# Designing a nanobody against VacJ

The target is VacJ from a Cytophagales bacterium.

Target sequence: MKITPIQDPGEEPLTVNRGIITVIPKQPFFEWFNKLAPDMPVQLEEFKENNGYLVTGNFADWEKVLKDNYRTMFENELWGMWTEPADWPVPRTFGLFKDWFDTKVSAIVYDLGSGPLQQQRG

Starting nanobody, numbered sequentially along its chain: QVQLVESGGGLVQTGDSLRLSCAASGRINRIRVMGWFRQAPGKERELVAAISLLSELEYYADFAKGRFTISRDNAKNMLYLRMSSLKPEDTAVYYCAAGKIRVAEKSISAYDYWGQGTQVTVSS

The two are predicted to dock like this:
Amino acid sequence: MKITPIQDPGEEPLTVNRGIITVIPKQPFFEWFNKLAPDMPVQLEEFKENNGYLVTGNFADWEKVLKDNYRTMFENELWGMWTEPADWPVPRTFGLFKDWFDTKVSAIVYDLGSGPLQQQRG
Amino acid sequence: QVQLVESGGGLVQTGDSLRLSCAASGRINRIRVMGWFRQAPGKERELVAAISLLSELEYYADFAKGRFTISRDNAKNMLYLRMSSLKPEDTAVYYCAAGKIRVAEKSISAYDYWGQGTQVTVSS
Repeated sequence: MKITPIQDPGEEPLTVNRGIITVIPKQPFFEWFNKLAPDMPVQLEEFKENNGYLVTGNFADWEKVLKDNYRTMFENELWGMWTEPADWPVPRTFGLFKDWFDTKVSAIVYDLGSGPLQQQRG
Repeated sequence: QVQLVESGGGLVQTGDSLRLSCAASGRINRIRVMGWFRQAPGKERELVAAISLLSELEYYADFAKGRFTISRDNAKNMLYLRMSSLKPEDTAVYYCAAGKIRVAEKSISAYDYWGQGTQVTVSS
């Protein structure tokens, strides 16, 4: 077993001024997709990647941070599976979001990359 | 942006095999799905096969099942389509496509990037 050396004592890795929400699809999300695309079904166990969303807000009040961002996250998760919005669930309430997704929230995000963070459209 | 360049098309006989290649270059870190479409004269472009790059899930159209195999070489950023037991009805221009969607889609509008296409002609 090889262990990568830890950085010099007293030096914390850089952070960003954002928290992160990891969105974890649950069974109802896959059931919705599989009804739309029965010839290309996807199982929960085969889905090996989850999206992370950088967010701002009062991280002592995670429920509010989720409530302020869920519409964008919900739409992006749906778009990633099916690009026709007419086939997306309506209404897309916060309650429905919580039924279809678990979330994991981190207030501190360390940036171990080299070079500056960059944003791009898309 | 993303460039896709197909190669490997040609004229073959019924029953032959052929391997198509697609080289991807540019800002490919956002690509999550790649696939092959085909378009015969006078017909709409249709999905042949697709692969989700992170999950490795594969999709094949009914006409391709058992005859065609999609694969990729991550180190070279290459996508392949091995076609066997070719028939005259497989005659078409074959296009490489790539998208930021997470799963295969039949709709051409779901794919953001397209190659120029490579002709496959299968004689009887």

Every structure and outcome here is a computer prediction, with nothing measured in a lab.

## Around the target's Glu49 and Gly80

Is changing the binder's Tyr59 to Gln and Arg102 to Trp a predicted gain or loss for binding?

Seemingly a large loss, with no reliable complex modelled. In the starting design, Tyr59 in CDR2 rests against target Met40. Arg102 in CDR3 forms a salt bridge with target Glu77, hydrogen-bonds to the backbones of Glu49 and Gly80, and lies against Phe47. Tryptophan lacks arginine's charge and flexibility, a plausible cause, though Gln59 may contribute.

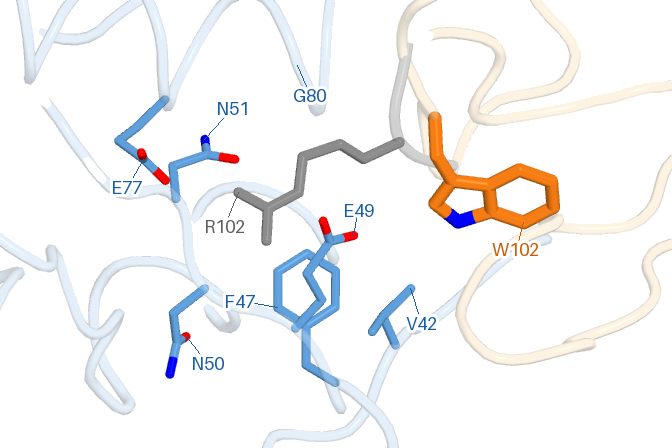
Arg102 to Trp, overlaid on the earlier pose near target Phe47, Glu49 and Glu77, with the old side chain gray, the new one orange and target residues blue. In every panel, a dashed line is a polar contact in that particular model; only those that persist from model to model count as bonds in the text.

Is predicted binding preserved when Leu54 goes to Tyr and Lys100 to Arg?

Preserved and improved, so this design becomes the incumbent. Tyr54 in CDR2 touches target Glu49, as leucine did. Arg100 in CDR3 keeps lysine's contact with target Trp79 and also reaches Gly122, while the binder's Glu105 gains a hydrogen bond to the target's Thr83 backbone. Arginine's broad, flat tip may suit the tryptophan, but either change could be responsible.

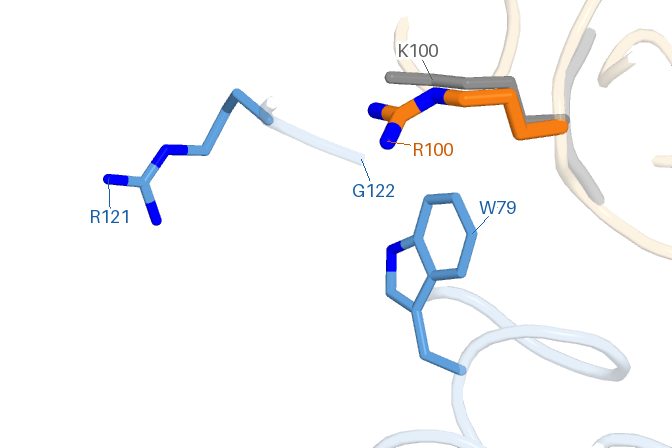
Lys100 to Arg beside target Trp79, Arg121 and Gly122.

How do Arg32 to Glu and Tyr59 to Asp alter the modelled interaction?

It is greatly diminished, and no convincing arrangement emerges. Arg32 in CDR1 pairs with target Glu49 and hydrogen-bonds to Asn51, so a glutamate here would face a like charge. Asp59 also puts a charge where a ring covers the target's greasy Met40. Both look unfavorable.

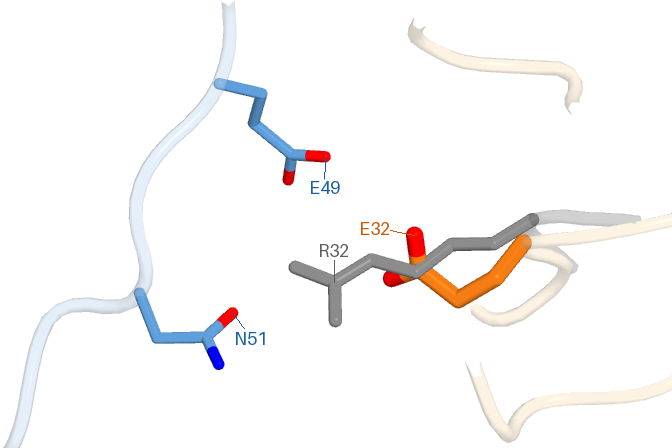
Arg32 to Glu, overlaid on the earlier pose beside target Glu49 and Asn51.

Would you expect a gain or a loss from Ile101 to Leu with Arg102 to Leu?

The prediction is a heavy loss, without a trustworthy placement of the binder. Ile101 lies against target Trp79, and leucine is a similar side chain. Leu102 is the likelier cause, since it cannot pair with target Glu77 or donate side-chain hydrogen bonds.

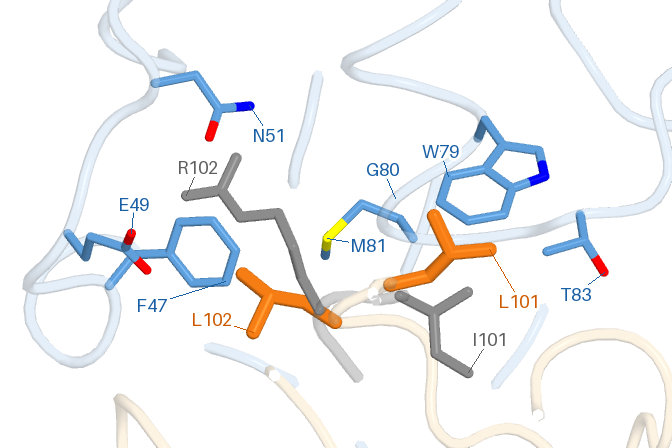
Ile101 to Leu and Arg102 to Leu, overlaid on the earlier pose near target Phe47, Trp79 and Gly80.

Does modelled binding survive Ser55 to Asn with Arg102 to Leu?

No, it falls sharply, and the binder's position is again uncertain. Ser55 in CDR2 only grazes target Glu46, so it has little to lose. Leu102 gives the same result with two different partners, suggesting that hydrophobic bulk cannot replace the arginine.

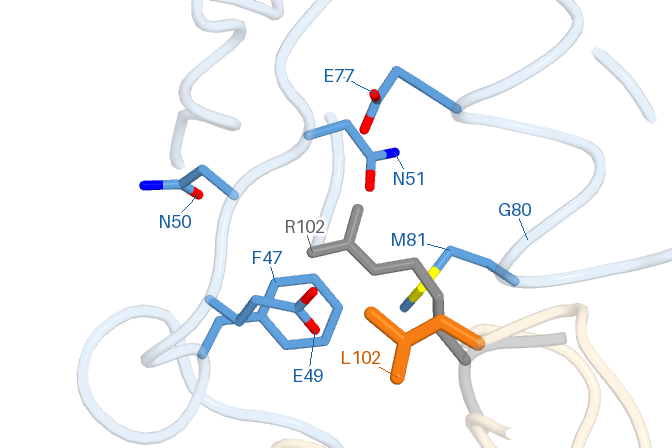
Arg102 to Leu, overlaid on the earlier pose among target Phe47, Glu49 and Glu77.

What do Arg30 to Lys and Arg102 to Gly do to the predicted interaction?

They weaken it greatly, leaving no dependable model of the complex. In the incumbent, Arg30 in CDR1 touches target Gln120, and lysine at least keeps its charge. Glycine removes the whole side chain that spans target Phe47 and Glu77, and may loosen CDR3, so it probably matters more.

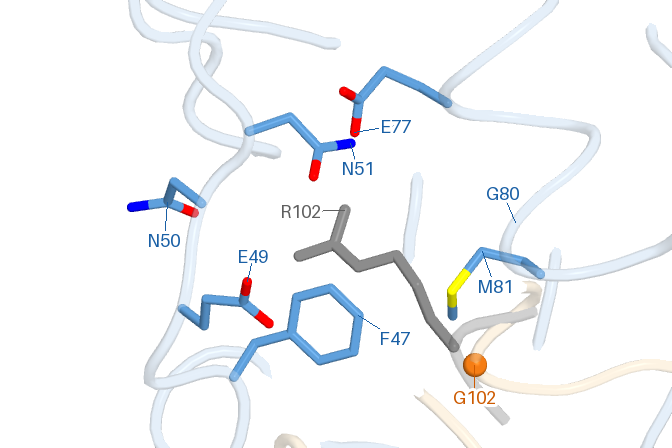
Arg102 to Gly, overlaid on the earlier pose among target Phe47, Glu77 and Gly80.

## The rim from Glu46 to Thr83 and Gln120

Do Arg30 to Phe and Ala110 to Val add up to a computed gain or loss?

Apparently a large loss. Phe30 scarcely reaches target Gln120. Val110 in CDR3 sits more fully against target Thr83 than alanine does, but Glu105 loses its hydrogen bond to that residue. An aromatic ring may suit the target's polar tail poorly, although these modest shifts do not explain so large a drop.

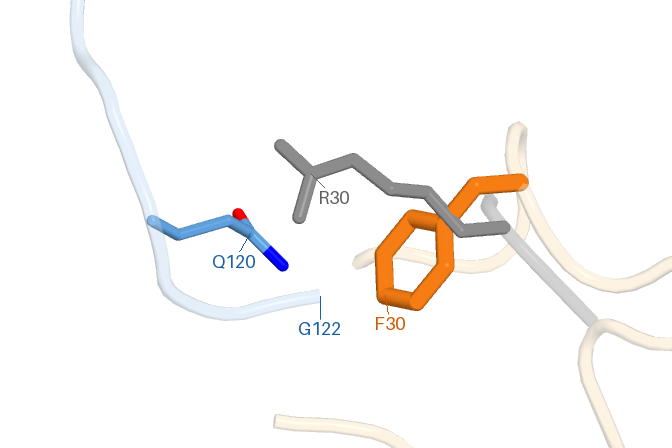
Arg30 to Phe beside target Gln120 and Gly122.

Is binding predicted to hold with Arg100 to Gln and Ala110 to Gln?

No, it is reduced. Gln100 stays on target Trp79 but misses Gly122, and Gln110 hydrogen-bonds to Thr83. The binder's Leu47 and Val103 pick up target Met40 and Val42, respectively, while Arg30 loses Gln120, Ile101 loses Trp79 and Glu105 loses its bond to Thr83. The new contacts seem not to repay the lost ones.

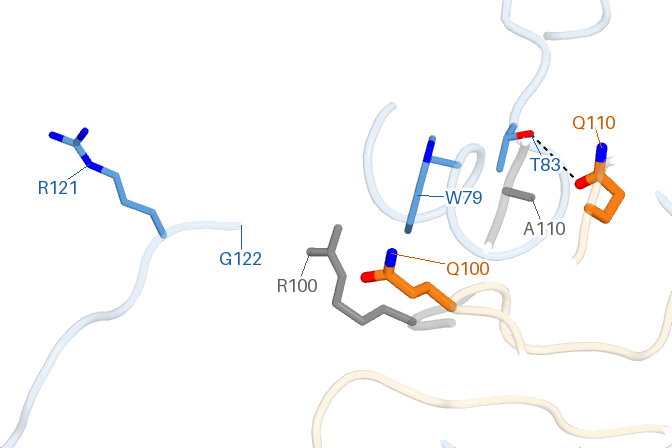
Arg100 to Gln and Ala110 to Gln near target Trp79, Thr83 and Gly122.

How does the computed interaction respond to Arg32 to Asn and Ser55 to Thr?

It is diminished. Asn32, short and neutral, makes no lasting contact, giving up the links to target Glu49 and Asn51. Thr55 settles against target Glu46 and Phe47, but the binder's Leu57 slips off Val42. Together with the Glu32 design, this hints that position 32 needs length and positive charge.

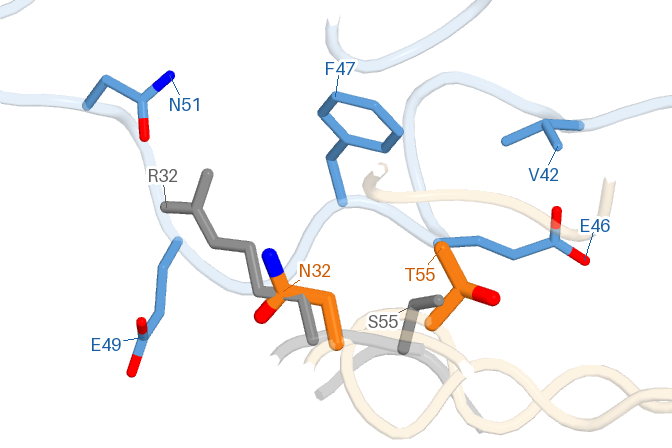
Arg32 to Asn and Ser55 to Thr near target Glu46, Phe47, Glu49 and Asn51.

Is Ile101 to Leu with Ala104 to Ile a gain or a loss in the model?

Seemingly neither, and the incumbent stays. Leu101 keeps target Trp79 and adds Gly80 and Thr83, while Ile104 in CDR3 meets Met40 as alanine does. The binder's Ser55 reaches target Phe47 and Glu56 forms a backbone hydrogen bond with Glu46, but Glu105 loses its bond to Thr83. Tolerance of Leu101 here further implicates Leu102 in their earlier pairing.

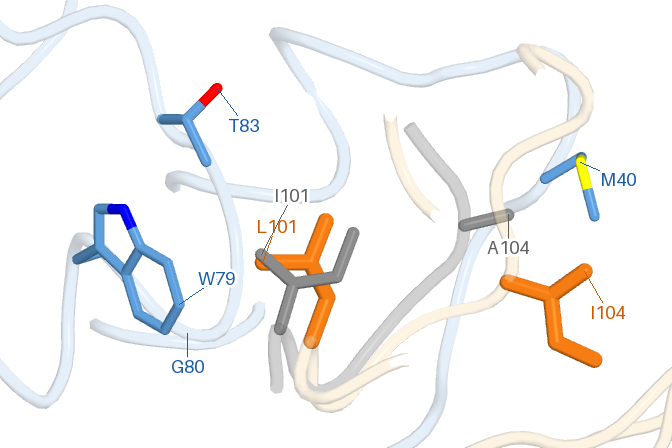
Ile101 to Leu and Ala104 to Ile beside target Met40, Trp79, Gly80 and Thr83.

Is expected binding maintained with Arg30 to Leu and Leu57 to Gly?

No, it drops steeply. Leu30 touches target Gly122 instead of Gln120, and Glu105 again loses its bond to Thr83. In CDR2, Leu57 covers target Val42 and Glu46, whereas glycine keeps no stable contact. Uncovering that patch is a plausible cost, as is losing arginine's charge at position 30.

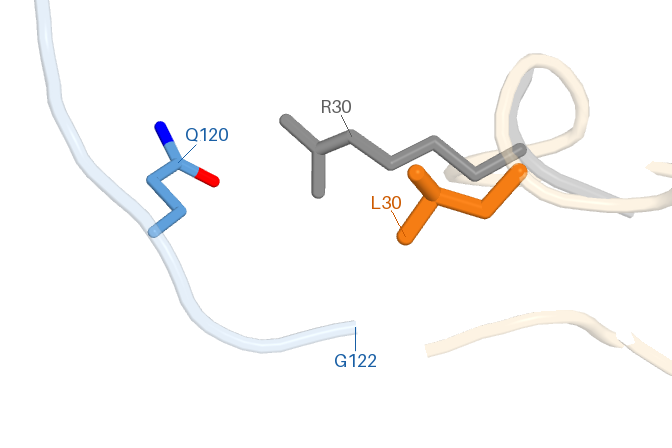
Arg30 to Leu beside target Gln120 and Gly122.

## Along the target's Met40, Lys48 and tryptophans

How do Ala104 to Ile and Glu105 to Arg affect the predicted interaction?

It is enhanced, and this design becomes the incumbent. Ile104 stays on target Met40, while Arg105 trades glutamate's Thr83 contacts for the ring of target Trp82. The binder's Glu56 engages target Lys48 and the Glu46 backbone, and Lys106 gains Met40. Arg30 leaves target Gln120, and Arg100 leaves Gly122.

Arginine often lies well against aromatic rings, and its charge suits this acidic target. Since Ile104 brings no net gain alongside Leu101, Arg105 is the likelier contributor, though it is never tested alone.

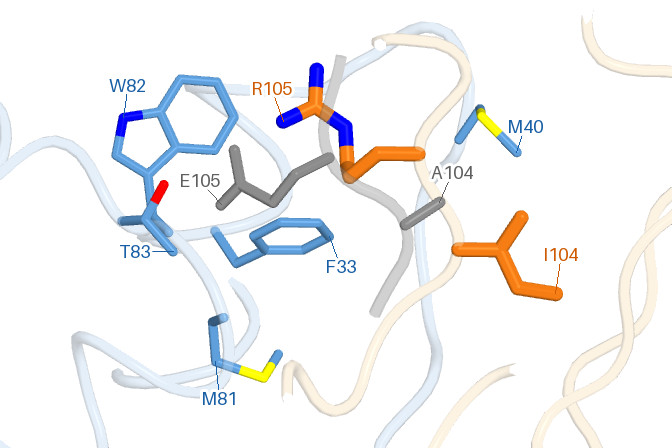
Ala104 to Ile and Glu105 to Arg near target Met40, Trp82 and Thr83.

Do Arg100 to Leu and Arg102 to Asn mean a gain or a loss for modelled binding?

Apparently a large loss. Leu100 still touches target Trp79. Asn102 keeps its contact and backbone hydrogen bond with target Gly80 but loses Phe47, Glu49 and Glu77, even as the binder's Ser55 picks up Glu46 and Phe47. This suggests that the backbone bond is insufficient without arginine's reach and charge.

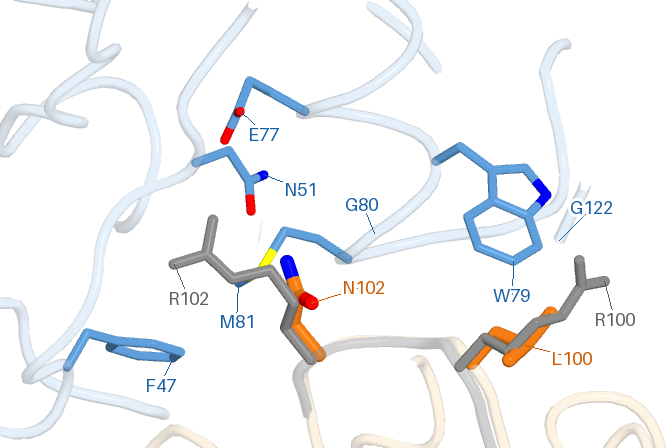
Arg100 to Leu and Arg102 to Asn near target Phe47, Glu77, Trp79 and Gly80.

Is predicted binding retained with Glu56 to Gln and Arg100 to Val?

No, it is reduced. Glu56 in CDR2 has a salt bridge with target Lys48 and a backbone bond with Glu46, and neutral Gln56 holds neither. Val100 remains on target Trp79, but the binder's Leu57 loses Val42 and Lys106 loses its salt bridge to Asp39. The missing charge pairs may explain the decline.

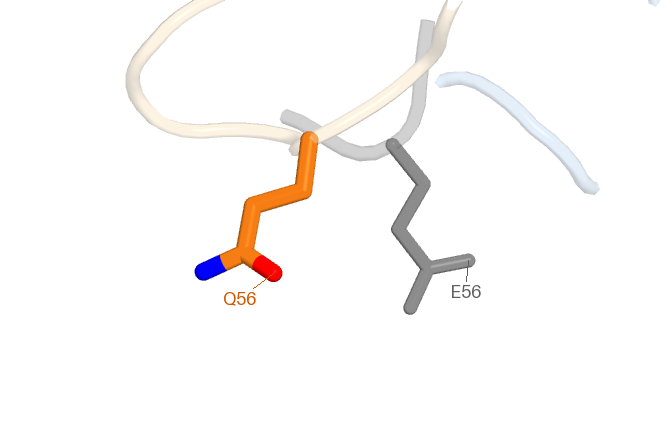
Glu56 to Gln, with the old binder overlaid on the new pose and no target residue close enough to draw.

What happens to the computed interaction with Ile101 to Tyr and Lys106 to Glu?

It is greatly diminished, with no credible complex predicted. Ile101 fits against target Trp79 and Gly80, where tyrosine may be too bulky. Lys106 in CDR3 pairs with target Asp39 and leans on Met40, so glutamate would turn attraction into repulsion. Either change could account for the result.

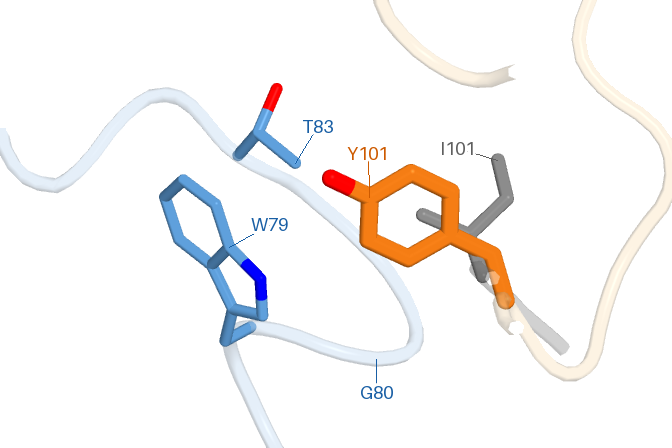
Ile101 to Tyr beside target Trp79, Gly80 and Thr83.

## What the target wants

The best design carries Leu54 to Tyr, Lys100 to Arg, Ala104 to Ile and Glu105 to Arg. It is predicted to bind far better than the starting nanobody, with moderate confidence in its modelled interface.

Final sequence: QVQLVESGGGLVQTGDSLRLSCAASGRINRIRVMGWFRQAPGKERELVAAISLYSELEYYADFAKGRFTISRDNAKNMLYLRMSSLKPEDTAVYYCAAGRIRVIRKSISAYDYWGQGTQVTVSS

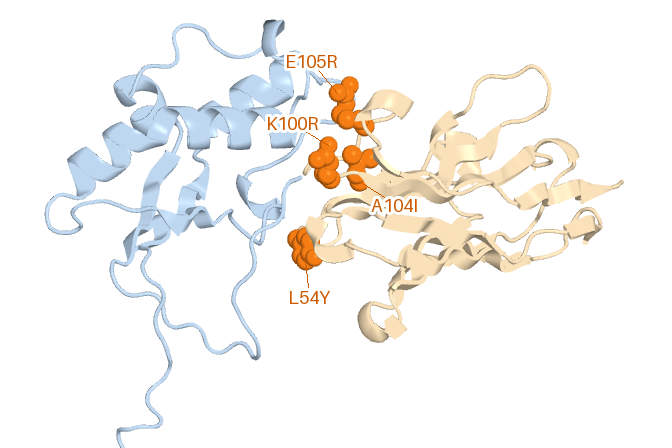
The final complex, with the target pale blue, the binder pale orange and the changed side chains as orange spheres.

All changes come in pairs, so preferences at single positions are inferences. Above all, the predictions favor Arg102, reaching target Phe47, Glu49, Glu77 and Gly80. Every design replacing it fares far worse. They also favor arginines at binder positions 100 and 105 against target Trp79 and Trp82, Arg32 near Glu49 and Asn51, and Arg30 by the target's tail. Binder Lys106 complements target Asp39, while binder Glu56 complements Lys48.

Nonpolar contacts complete the modelled interface. Binder position 101 takes isoleucine or leucine against target Trp79, Val103 meets Phe33 and Met81, Leu57 covers Val42, and Tyr59 and Ile104 rest on Met40. Tyr54 lies against target Glu49.

The predictions argue against neutralizing or reversing these charges, stripping Leu57 to glycine, placing a small polar residue at 59, or crowding 101 with a ring.